# Edits to an antibody Fv directed at ribosomal protein uL30

Target, large ribosomal subunit protein uL30 from Acidobacteriota: MPRKAKSPEAKAKASKRPAKKVTTAKSAKAKPPAAGDTIRIQYYRSFIAAPRTHKEVVRSLGITKLNQIVERPNTPSMRGAVAKVPHLLRLVE

Starting Fv: VH: EVKLEESGGGLVQPGGSMKLSCVASRFSISNKRMNWVRQSPEKGLEWVAQINNKAIGYATHYAESVKGRFTISRDDSKSSVYLQMNNLRAEDTGIYYCTGGNYENWGQGTLVTVSA VL: DIVMTQAAPSVPVTPGESVSISCRSSKSLNEYFDFDQLYWFLQRPGQSPQLLIYRASNRHSGVPDRFSGSGSGTAFTLRISRVEAEDVGVYYCMQNLQSPRTFGAGTKLELK

A model of the two together, with the target as the first chain:
């Protein structure tokens, strides 16, 4: 994610604010496939008190609202994300 | 070409039992939810049961009309799903379809007739 | 249980015409989801159902682009442009939001 002349007032170089990239990853609404090789992941508890790295996991799934459910491929990567933060994310039917 | 094939249907008297099988060919079902859906002239298409994949502990769900009488199971090593039907009633008569995942794959159906 | 209603039991059509088939649900189908969990199927005579549209507006692989889905919440429409003879059959909507999954009663597309 390059971009604009990493200006000083725009918080300078985005050099490491990678956590903000999670919320600006506009691929959060990628078209999920019809294929049944999917899992449904629910963000069921607020992350307000959670560590930053756990908040980033939630955001990396494109989740923006409490109780939101997203459908993702049933892969080790997606299952691993849920397993990392089971106090915020759960698999639902 | 992916294919689901149901078998095991037939004629059975009320109160009887029957086990349906569904075999997947040319694809793995191990990552999929699997379902049974039946069809009759009187009730149309009616979802019967679902069994989830290993990631969700093979959790099962049933329509209220069959709960306690039907049992869905799977054997991923054989790419197979089963429906054990006990205490059958006339209302269970219909064509039973095995469907995969988010209903993108359907078998040809197997006819179950419950008649005295 | 979520009730799925297809008000028209049949729709007569002349080949080449465009038609719309309606479906309503007793509950919003986008509760907590980014997309409405509404699915459309075609069952041709003597065949099993086949998926046409998933999540209200997405065509399943291999479905011609003359099929399109629209709507949200509790009201949905399947549009078939330039109907062909092979489109004859019964069209069902289904909600995939929650168990038990439920289907509409179907709308039969018949040639005039």
């Amino acid at each position: 994610m390059p971009r604009k002349a990493k200006s000083p007032e725009a918080k300078a170089k985005a050099s490491k604010r990678p956590a903000k990239k999670v919320t600006t990853a506009k691929s959060a609404k990628a078209k999920p496939p019809a294929a049944g090789d999917t899992i449904r992941i629910q963000y069921y508890r607020s992350f307000i008190a959670a560590p930053r790295t756990h908040k980033e996991v939630v955001r990396s799934l494109g989740i923006t609202k409490l109780n939101q459910i997203v459908e993702r491929p049933n892969t080790p990567s997606m299952r691993g994300a849920v397993a990392k933060v089971p106090h915020l994310l759960r698999l639902v039917e | 070409e992916v294919k689901l094939e149901e078998s095991g249907g037939g004629l059975v008297q009320p109160g009887g039992s029957m086990k349906l099988s569904c075999v997947a060919s040319r694809f793995s079902i191990s990552n999929k939810r699997m379902n049974w859906v039946r069809q009759s002239p009187e009730k149309g298409l009616e979802w019967v049961a679902q069994i989830n994949n290993k990631a969700i502990g093979y959790a099962t769900h049933y329509a209220e009309s069959v709960k306690g009488r039907f049992t869905i199971s799977r054997d991923d090593s054989k790419s197979s799903v089963y429906l054990q039907m006990n205490n059958l009633r006339a209302e269970d008569t219909g064509i039973y379809y095995c469907t995969g995942g988010n209903y993108e794959n359907w078998g040809q159906g197997t006819l179950v007739t419950v008649s005295a | 249980d979520i009730v799925m209603t297809q008000a028209a039991p049949s729709v007569p059509v002349t080949p080449g015409e465009s038609v719309s088939i309606s479906c309503r649900s007793s509950k919003s189908l986008n509760e907590y989801f980014d997309f409405d969990q509404l699915y459309w199927f075609l069952q041709r005579p003597g065949q099993s159902p086949q998926l046409l549209i998933y999540r209200a507006s997405n065509r399943h692989s291999g479905v011609p682009d003359r099929f399109s889905g629209s709507g949200s919440g509790t009201a949905f429409t399947l549009r078939i442009s330039r109907v062909e003879a092979e489109d004859v059959g019964v069209y069902y909507c289904m909600q995939n939001l929650q168990s038990p999954r439920t289907f509409g009663a179907g709308t039969k597309l018949e040639l005039k």

The site comprised the target's P32–D37 loop, strand residues T38–R40 and N67–E71, N74, and the C-terminal L91–E93. Binder residues are marked HC (heavy chain) or LC (light chain), numbered sequentially along each chain; unmarked residues are the target's. All structures and changes in binding were predicted, not measured. Each variant was built on the incumbent, the best design so far.

## 1. HC 33 and HC 102

The edits were R to Y at HC position 33 and N to K at HC position 102. Both original residues hydrogen-bonded to T38, and HC N102 also to E71. Predicted affinity turned out far lower. No reliable pose emerged, perhaps because both partners of T38 were replaced together.

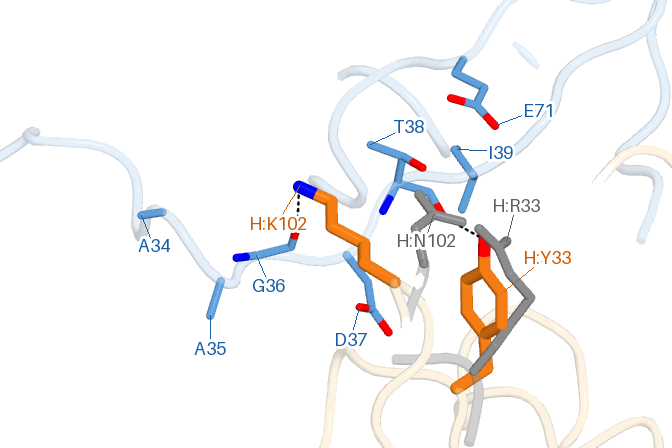
Both HC edits, R33 to Y and N102 to K, near T38 and E71, with old side chains gray, new ones orange and target residues blue. The close-ups each come from a single predicted structure, whose polar contacts are dashed; the text counts only contacts that most of the models share.

## 2. HC 31 and LC 101

This variant combined N to H at HC position 31 with R to Y at LC position 101. The asparagine's backbone bonded to N74; the arginine salt-bridged E93. Against the incumbent, the edits lowered predicted affinity. The backbone bond survived and LC D34 gained contacts, but the tyrosine only grazed E93 and LC S99 released it. A looser hold on E93 may have contributed.

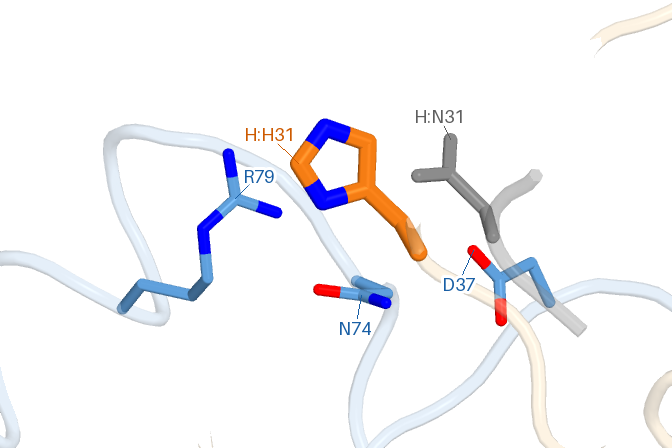
HC N31 to H, with D37, N74 and R79.

## 3. LC 34 and LC 98

D became L at LC position 34, which brushed K29 and Q68–V70, and Q became E at LC position 98, which brushed E93. The modelled interaction was weakened. Contacts remained marginal and offered little explanation, though E93 might repel the new carboxylate.

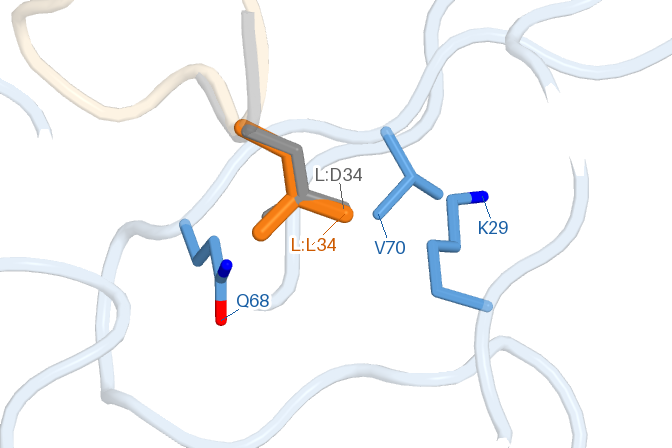
LC D34 to L, with K29, Q68 and V70, the old binder overlaid on the new pose.

## 4. HC 31 and HC 32

N to H at HC position 31, whose backbone bonded to N74, accompanied K to T at HC position 32, which salt-bridged D37. Predicted affinity came out lower. Threonine still packed on D37, but hydrogen bonds to G36, E71 and E93 disappeared elsewhere. The histidine, shared with variant 2, was a possible cause but was never tested alone.

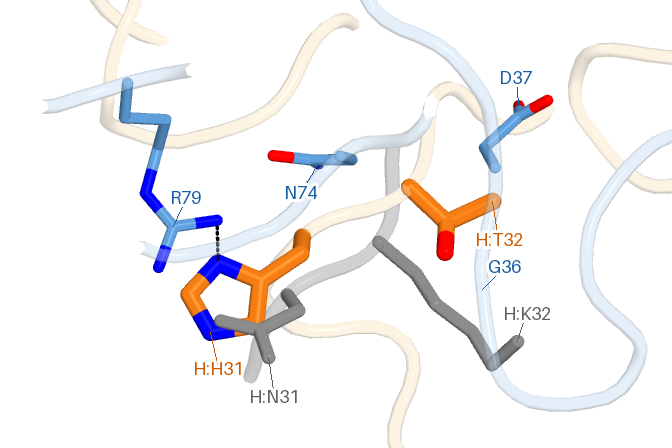
HC N31 to H and K32 to T, with G36, D37, N74 and R79.

## 5. HC 33 and LC 99

The edits were R to S at HC position 33 and S to G at LC position 99, residues that hydrogen-bonded to T38 and E93, respectively. They reduced predicted affinity relative to the incumbent. Neither replacement kept those bonds; serine was probably too short to reach T38.

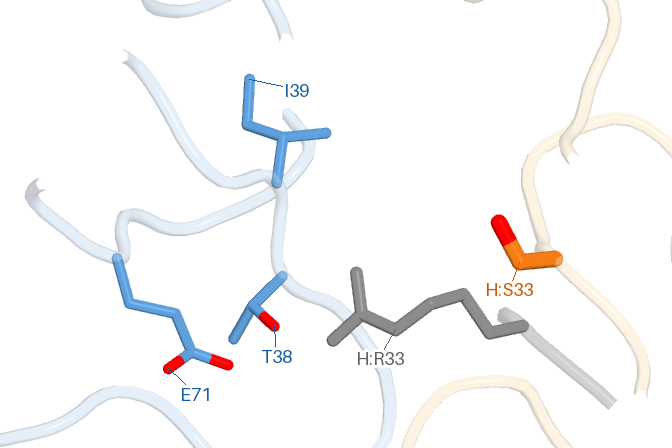
HC R33 to S, with T38, I39 and E71.

## 6. HC 56 and LC 98

I became Y at HC position 56, which packed on L91, and Q became G at LC position 98, which skimmed E93. The modelled interaction was strengthened, and both edits were kept. Tyrosine packed against I39, L91 and V92 and hydrogen-bonded to the R40 and V92 backbones, while glycine made little contact. A ring with a polar tip probably suited this hydrophobic patch edged by backbone groups.

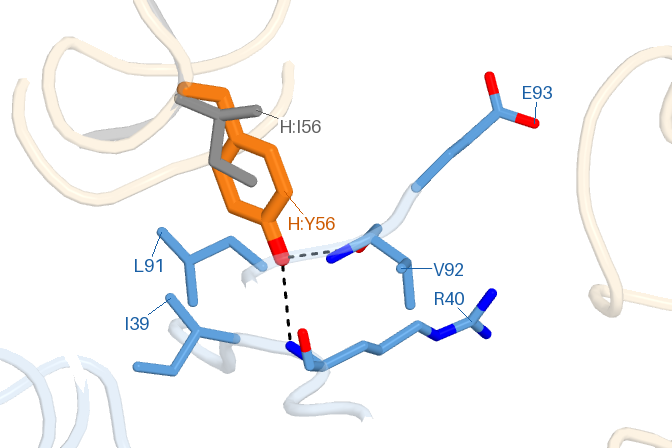
HC I56 to Y, with I39, R40 and L91–E93.

## 7. HC 32 and LC 101

K to A at HC position 32 accompanied R to F at LC position 101. The old residues salt-bridged D37 and E93, respectively, and the arginine lay near R40. Predicted affinity proved higher, and the variant became the incumbent. Both bridges vanished, but HC N52 and HC Y56 engaged E93. Those contacts and relief of repulsion from R40 may have compensated; losing either bridge was thus unlikely to explain variant 2 or 4 alone.

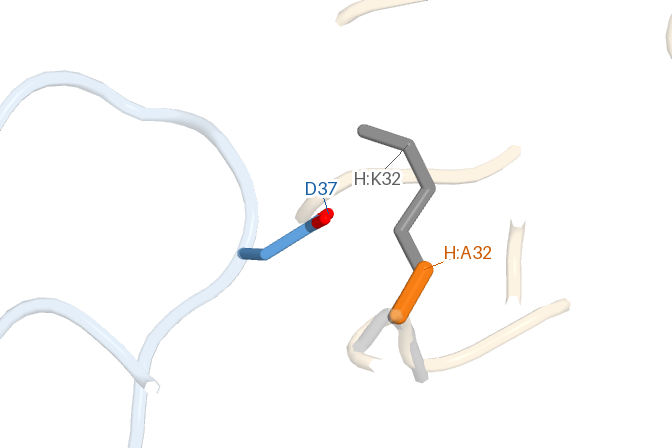
HC K32 to A, with D37.

## 8. HC 56 and LC 34

Y became T at HC position 56, which covered I39 and L91–E93, and D became S at LC position 34, then hydrogen-bonded to Q68. Predicted affinity fell far below the incumbent's. The pose shifted, serine lost the Q68 bond, and threonine packed only on L91, presumably too small to span the patch.

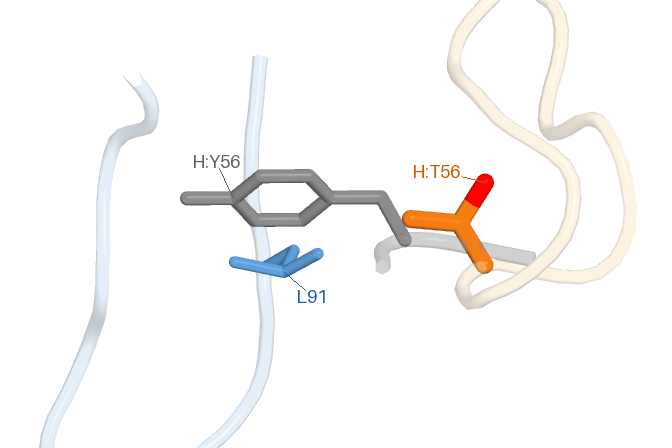
HC Y56 to T, with L91, the old binder overlaid on the new pose.

## 9. HC 101 and LC 37

The edits were G to F at HC position 101, which skimmed A35–D37, and Q to T at LC position 37, which hydrogen-bonded to R40 and E71. The modelled interaction was greatly weakened. Phenylalanine packed on A34, threonine lost both bonds, and the pose moved. Either added bulk or shortened polar reach could have been responsible.

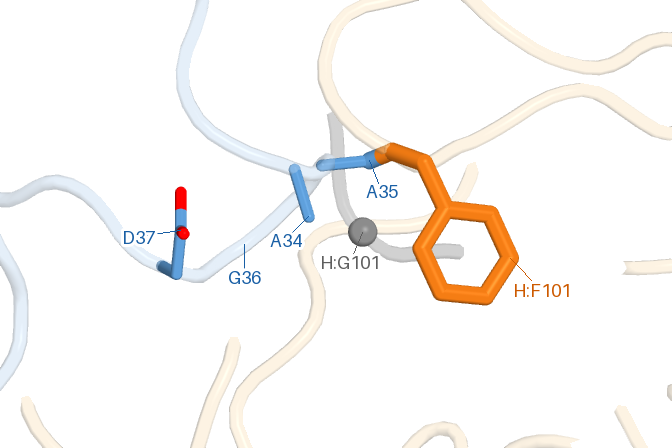
HC G101 to F, with A34–D37.

## 10. HC 53 and LC 32

N to S at HC position 53 accompanied Y to A at LC position 32. The asparagine grazed N74; the tyrosine packed on N67 and I69 and paired with the I69 backbone. Predicted affinity rose, and both edits were carried forward. Serine hydrogen-bonded to N74, a plausible source of the gain. Alanine retained both I69 contacts, suggesting that the ring was dispensable.

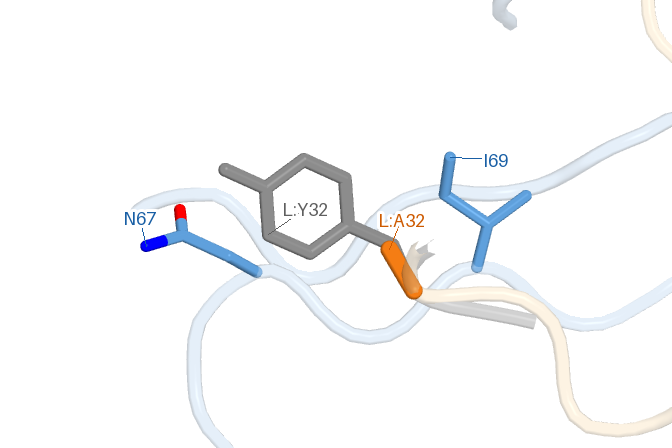
LC Y32 to A, with N67 and I69.

## 11. HC 56 and LC 55

Y became R at HC position 56, which covered I39 and L91–E93. R became A at LC position 55, which salt-bridged E71 and bonded to the P33 and A34 backbones. The edits sharply lowered predicted affinity from the incumbent's. No dependable pose was found, possibly because two anchors were removed at once.

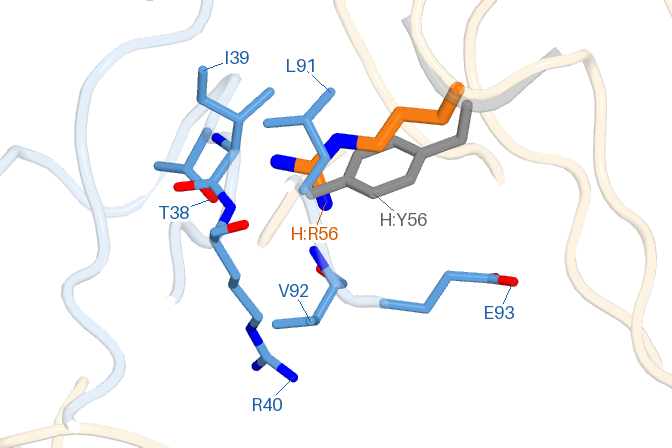
HC Y56 to R, with T38–R40 and L91–E93, the variant overlaid on the earlier pose.

## 12. LC 33 and LC 96

The edits were F to Y at LC position 33, which packed on R40 and I69, and N to K at LC position 96, whose backbone bonded to R40. The modelled interaction was much weakened. Tyrosine added a bond to R40, and lysine bridged to E71 but sat beside the like-charged R40. HC R33 and HC N102 lost bonds to T38, and the latter also to E71, suggesting a disrupted polar network.

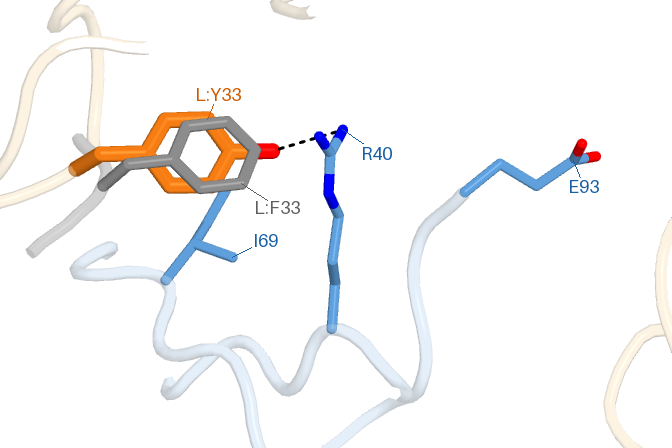
LC F33 to Y, with R40, I69 and E93.

## 13. HC 55 and LC 37

A to M at HC position 55, lightly touching I39, N74, R79 and L91, accompanied Q to L at LC position 37, hydrogen-bonded to R40 and E71. Predicted affinity turned out far lower. Methionine packed on R79 and leucine on R40, but the glutamine's bonds were lost, as was that from HC S53 to N74. Packing apparently could not replace them.

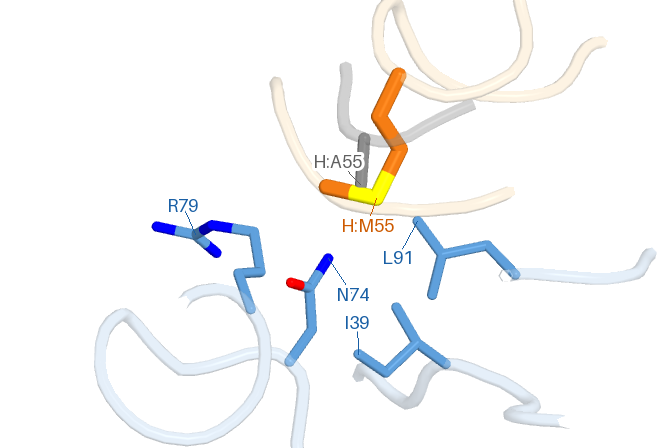
HC A55 to M, with I39, N74, R79 and L91.

## 14. HC 52 and LC 34

N became S at HC position 52, which hydrogen-bonded to E93, and D became L at LC position 34, which brushed Q68–V70. Against the incumbent, predicted affinity dropped steeply. Leucine only grazed I69, and serine seemed too short to hold E93, though these modest changes hardly explained so large a loss.

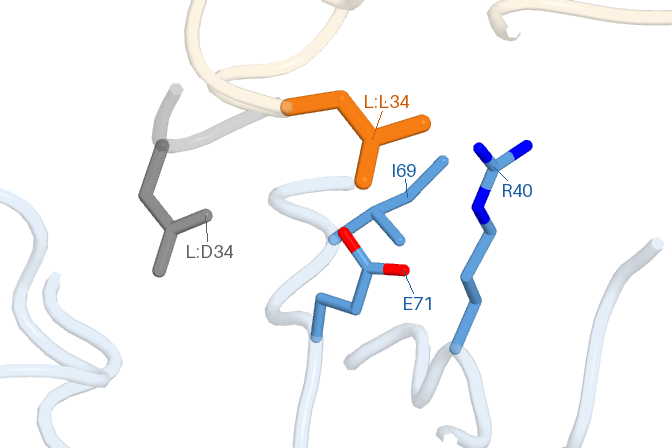
LC D34 to L, with R40, I69 and E71, the old binder overlaid on the new pose.

## 15. HC 52 and LC 58

The edits were N to H at HC position 52, bonded to E93, and N to V at LC position 58, which skimmed P32. The modelled interaction was weakened. Histidine kept the bond and added packing, while valine lost only a marginal contact, leaving the decline unexplained.

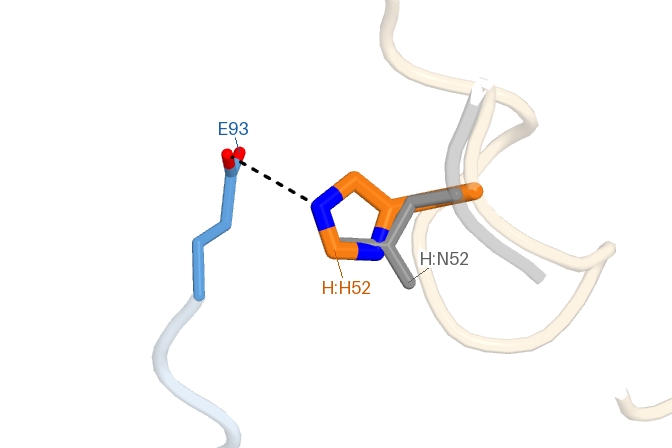
HC N52 to H, with E93, the old binder overlaid on the new pose.

## 16. LC 35 and LC 54

F to Y at LC position 35, which packed on P32, accompanied Y to P at LC position 54, which packed on A34 and A35. Predicted affinity was about unchanged, and the incumbent stayed. The new tyrosine bonded to the K31 backbone and packed on P33, perhaps offsetting the proline's lack of contact.

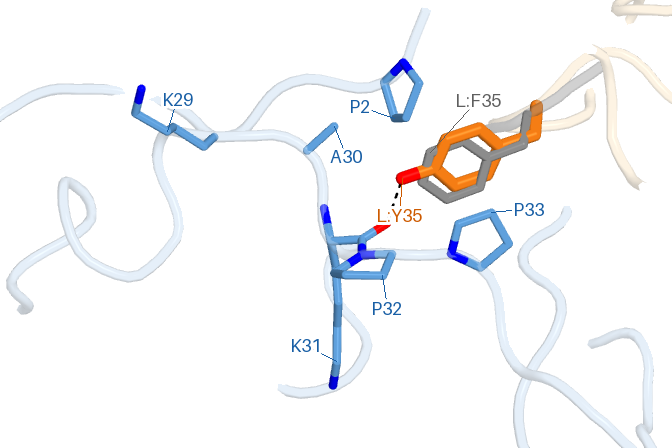
LC F35 to Y, with P2 and K29–P33.

## What the predictions favored

Variant 10 was the best design, with a confidently modelled interface and predicted binding far stronger than at the start. It carried HC A32, S53 and Y56 and LC A32, G98 and F101.

Final Fv: VH: EVKLEESGGGLVQPGGSMKLSCVASRFSISNARMNWVRQSPEKGLEWVAQINSKAYGYATHYAESVKGRFTISRDDSKSSVYLQMNNLRAEDTGIYYCTGGNYENWGQGTLVTVSA VL: DIVMTQAAPSVPVTPGESVSISCRSSKSLNEAFDFDQLYWFLQRPGQSPQLLIYRASNRHSGVPDRFSGSGSGTAFTLRISRVEAEDVGVYYCMQNLGSPFTFGAGTKLELK

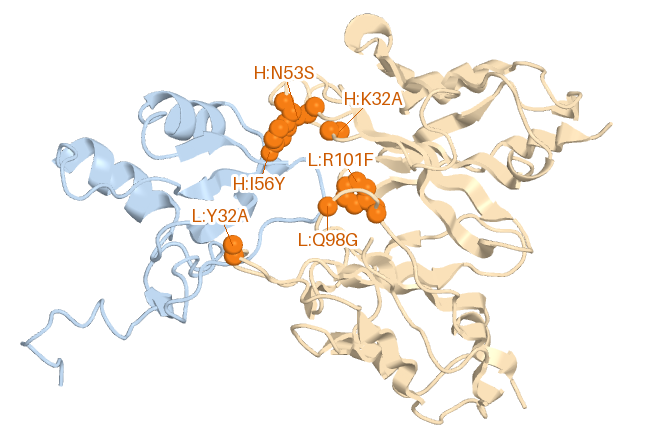
The final complex, target pale blue and binder pale orange, with side chains that differ from the start as orange spheres.

Because edits came in pairs, preferences at single positions remained inferences. The predictions favored tyrosine at HC 56 over the I39/L91/V92 patch, and a polar network around T38, R40 and E71 supplied by HC R33, HC N102, LC Q37 and LC R55. Asparagine at HC 52 suited E93, and HC N31 and HC S53 suited N74. Alanine sufficed at LC 32 for backbone pairing with I69, with LC F33 packing alongside.

The predictions disfavored shortening the side chains of that network or replacing them with nonpolar ones, adding lysine near R40, and enlarging HC G101 or HC A55. They did not require salt bridges to D37 or E93.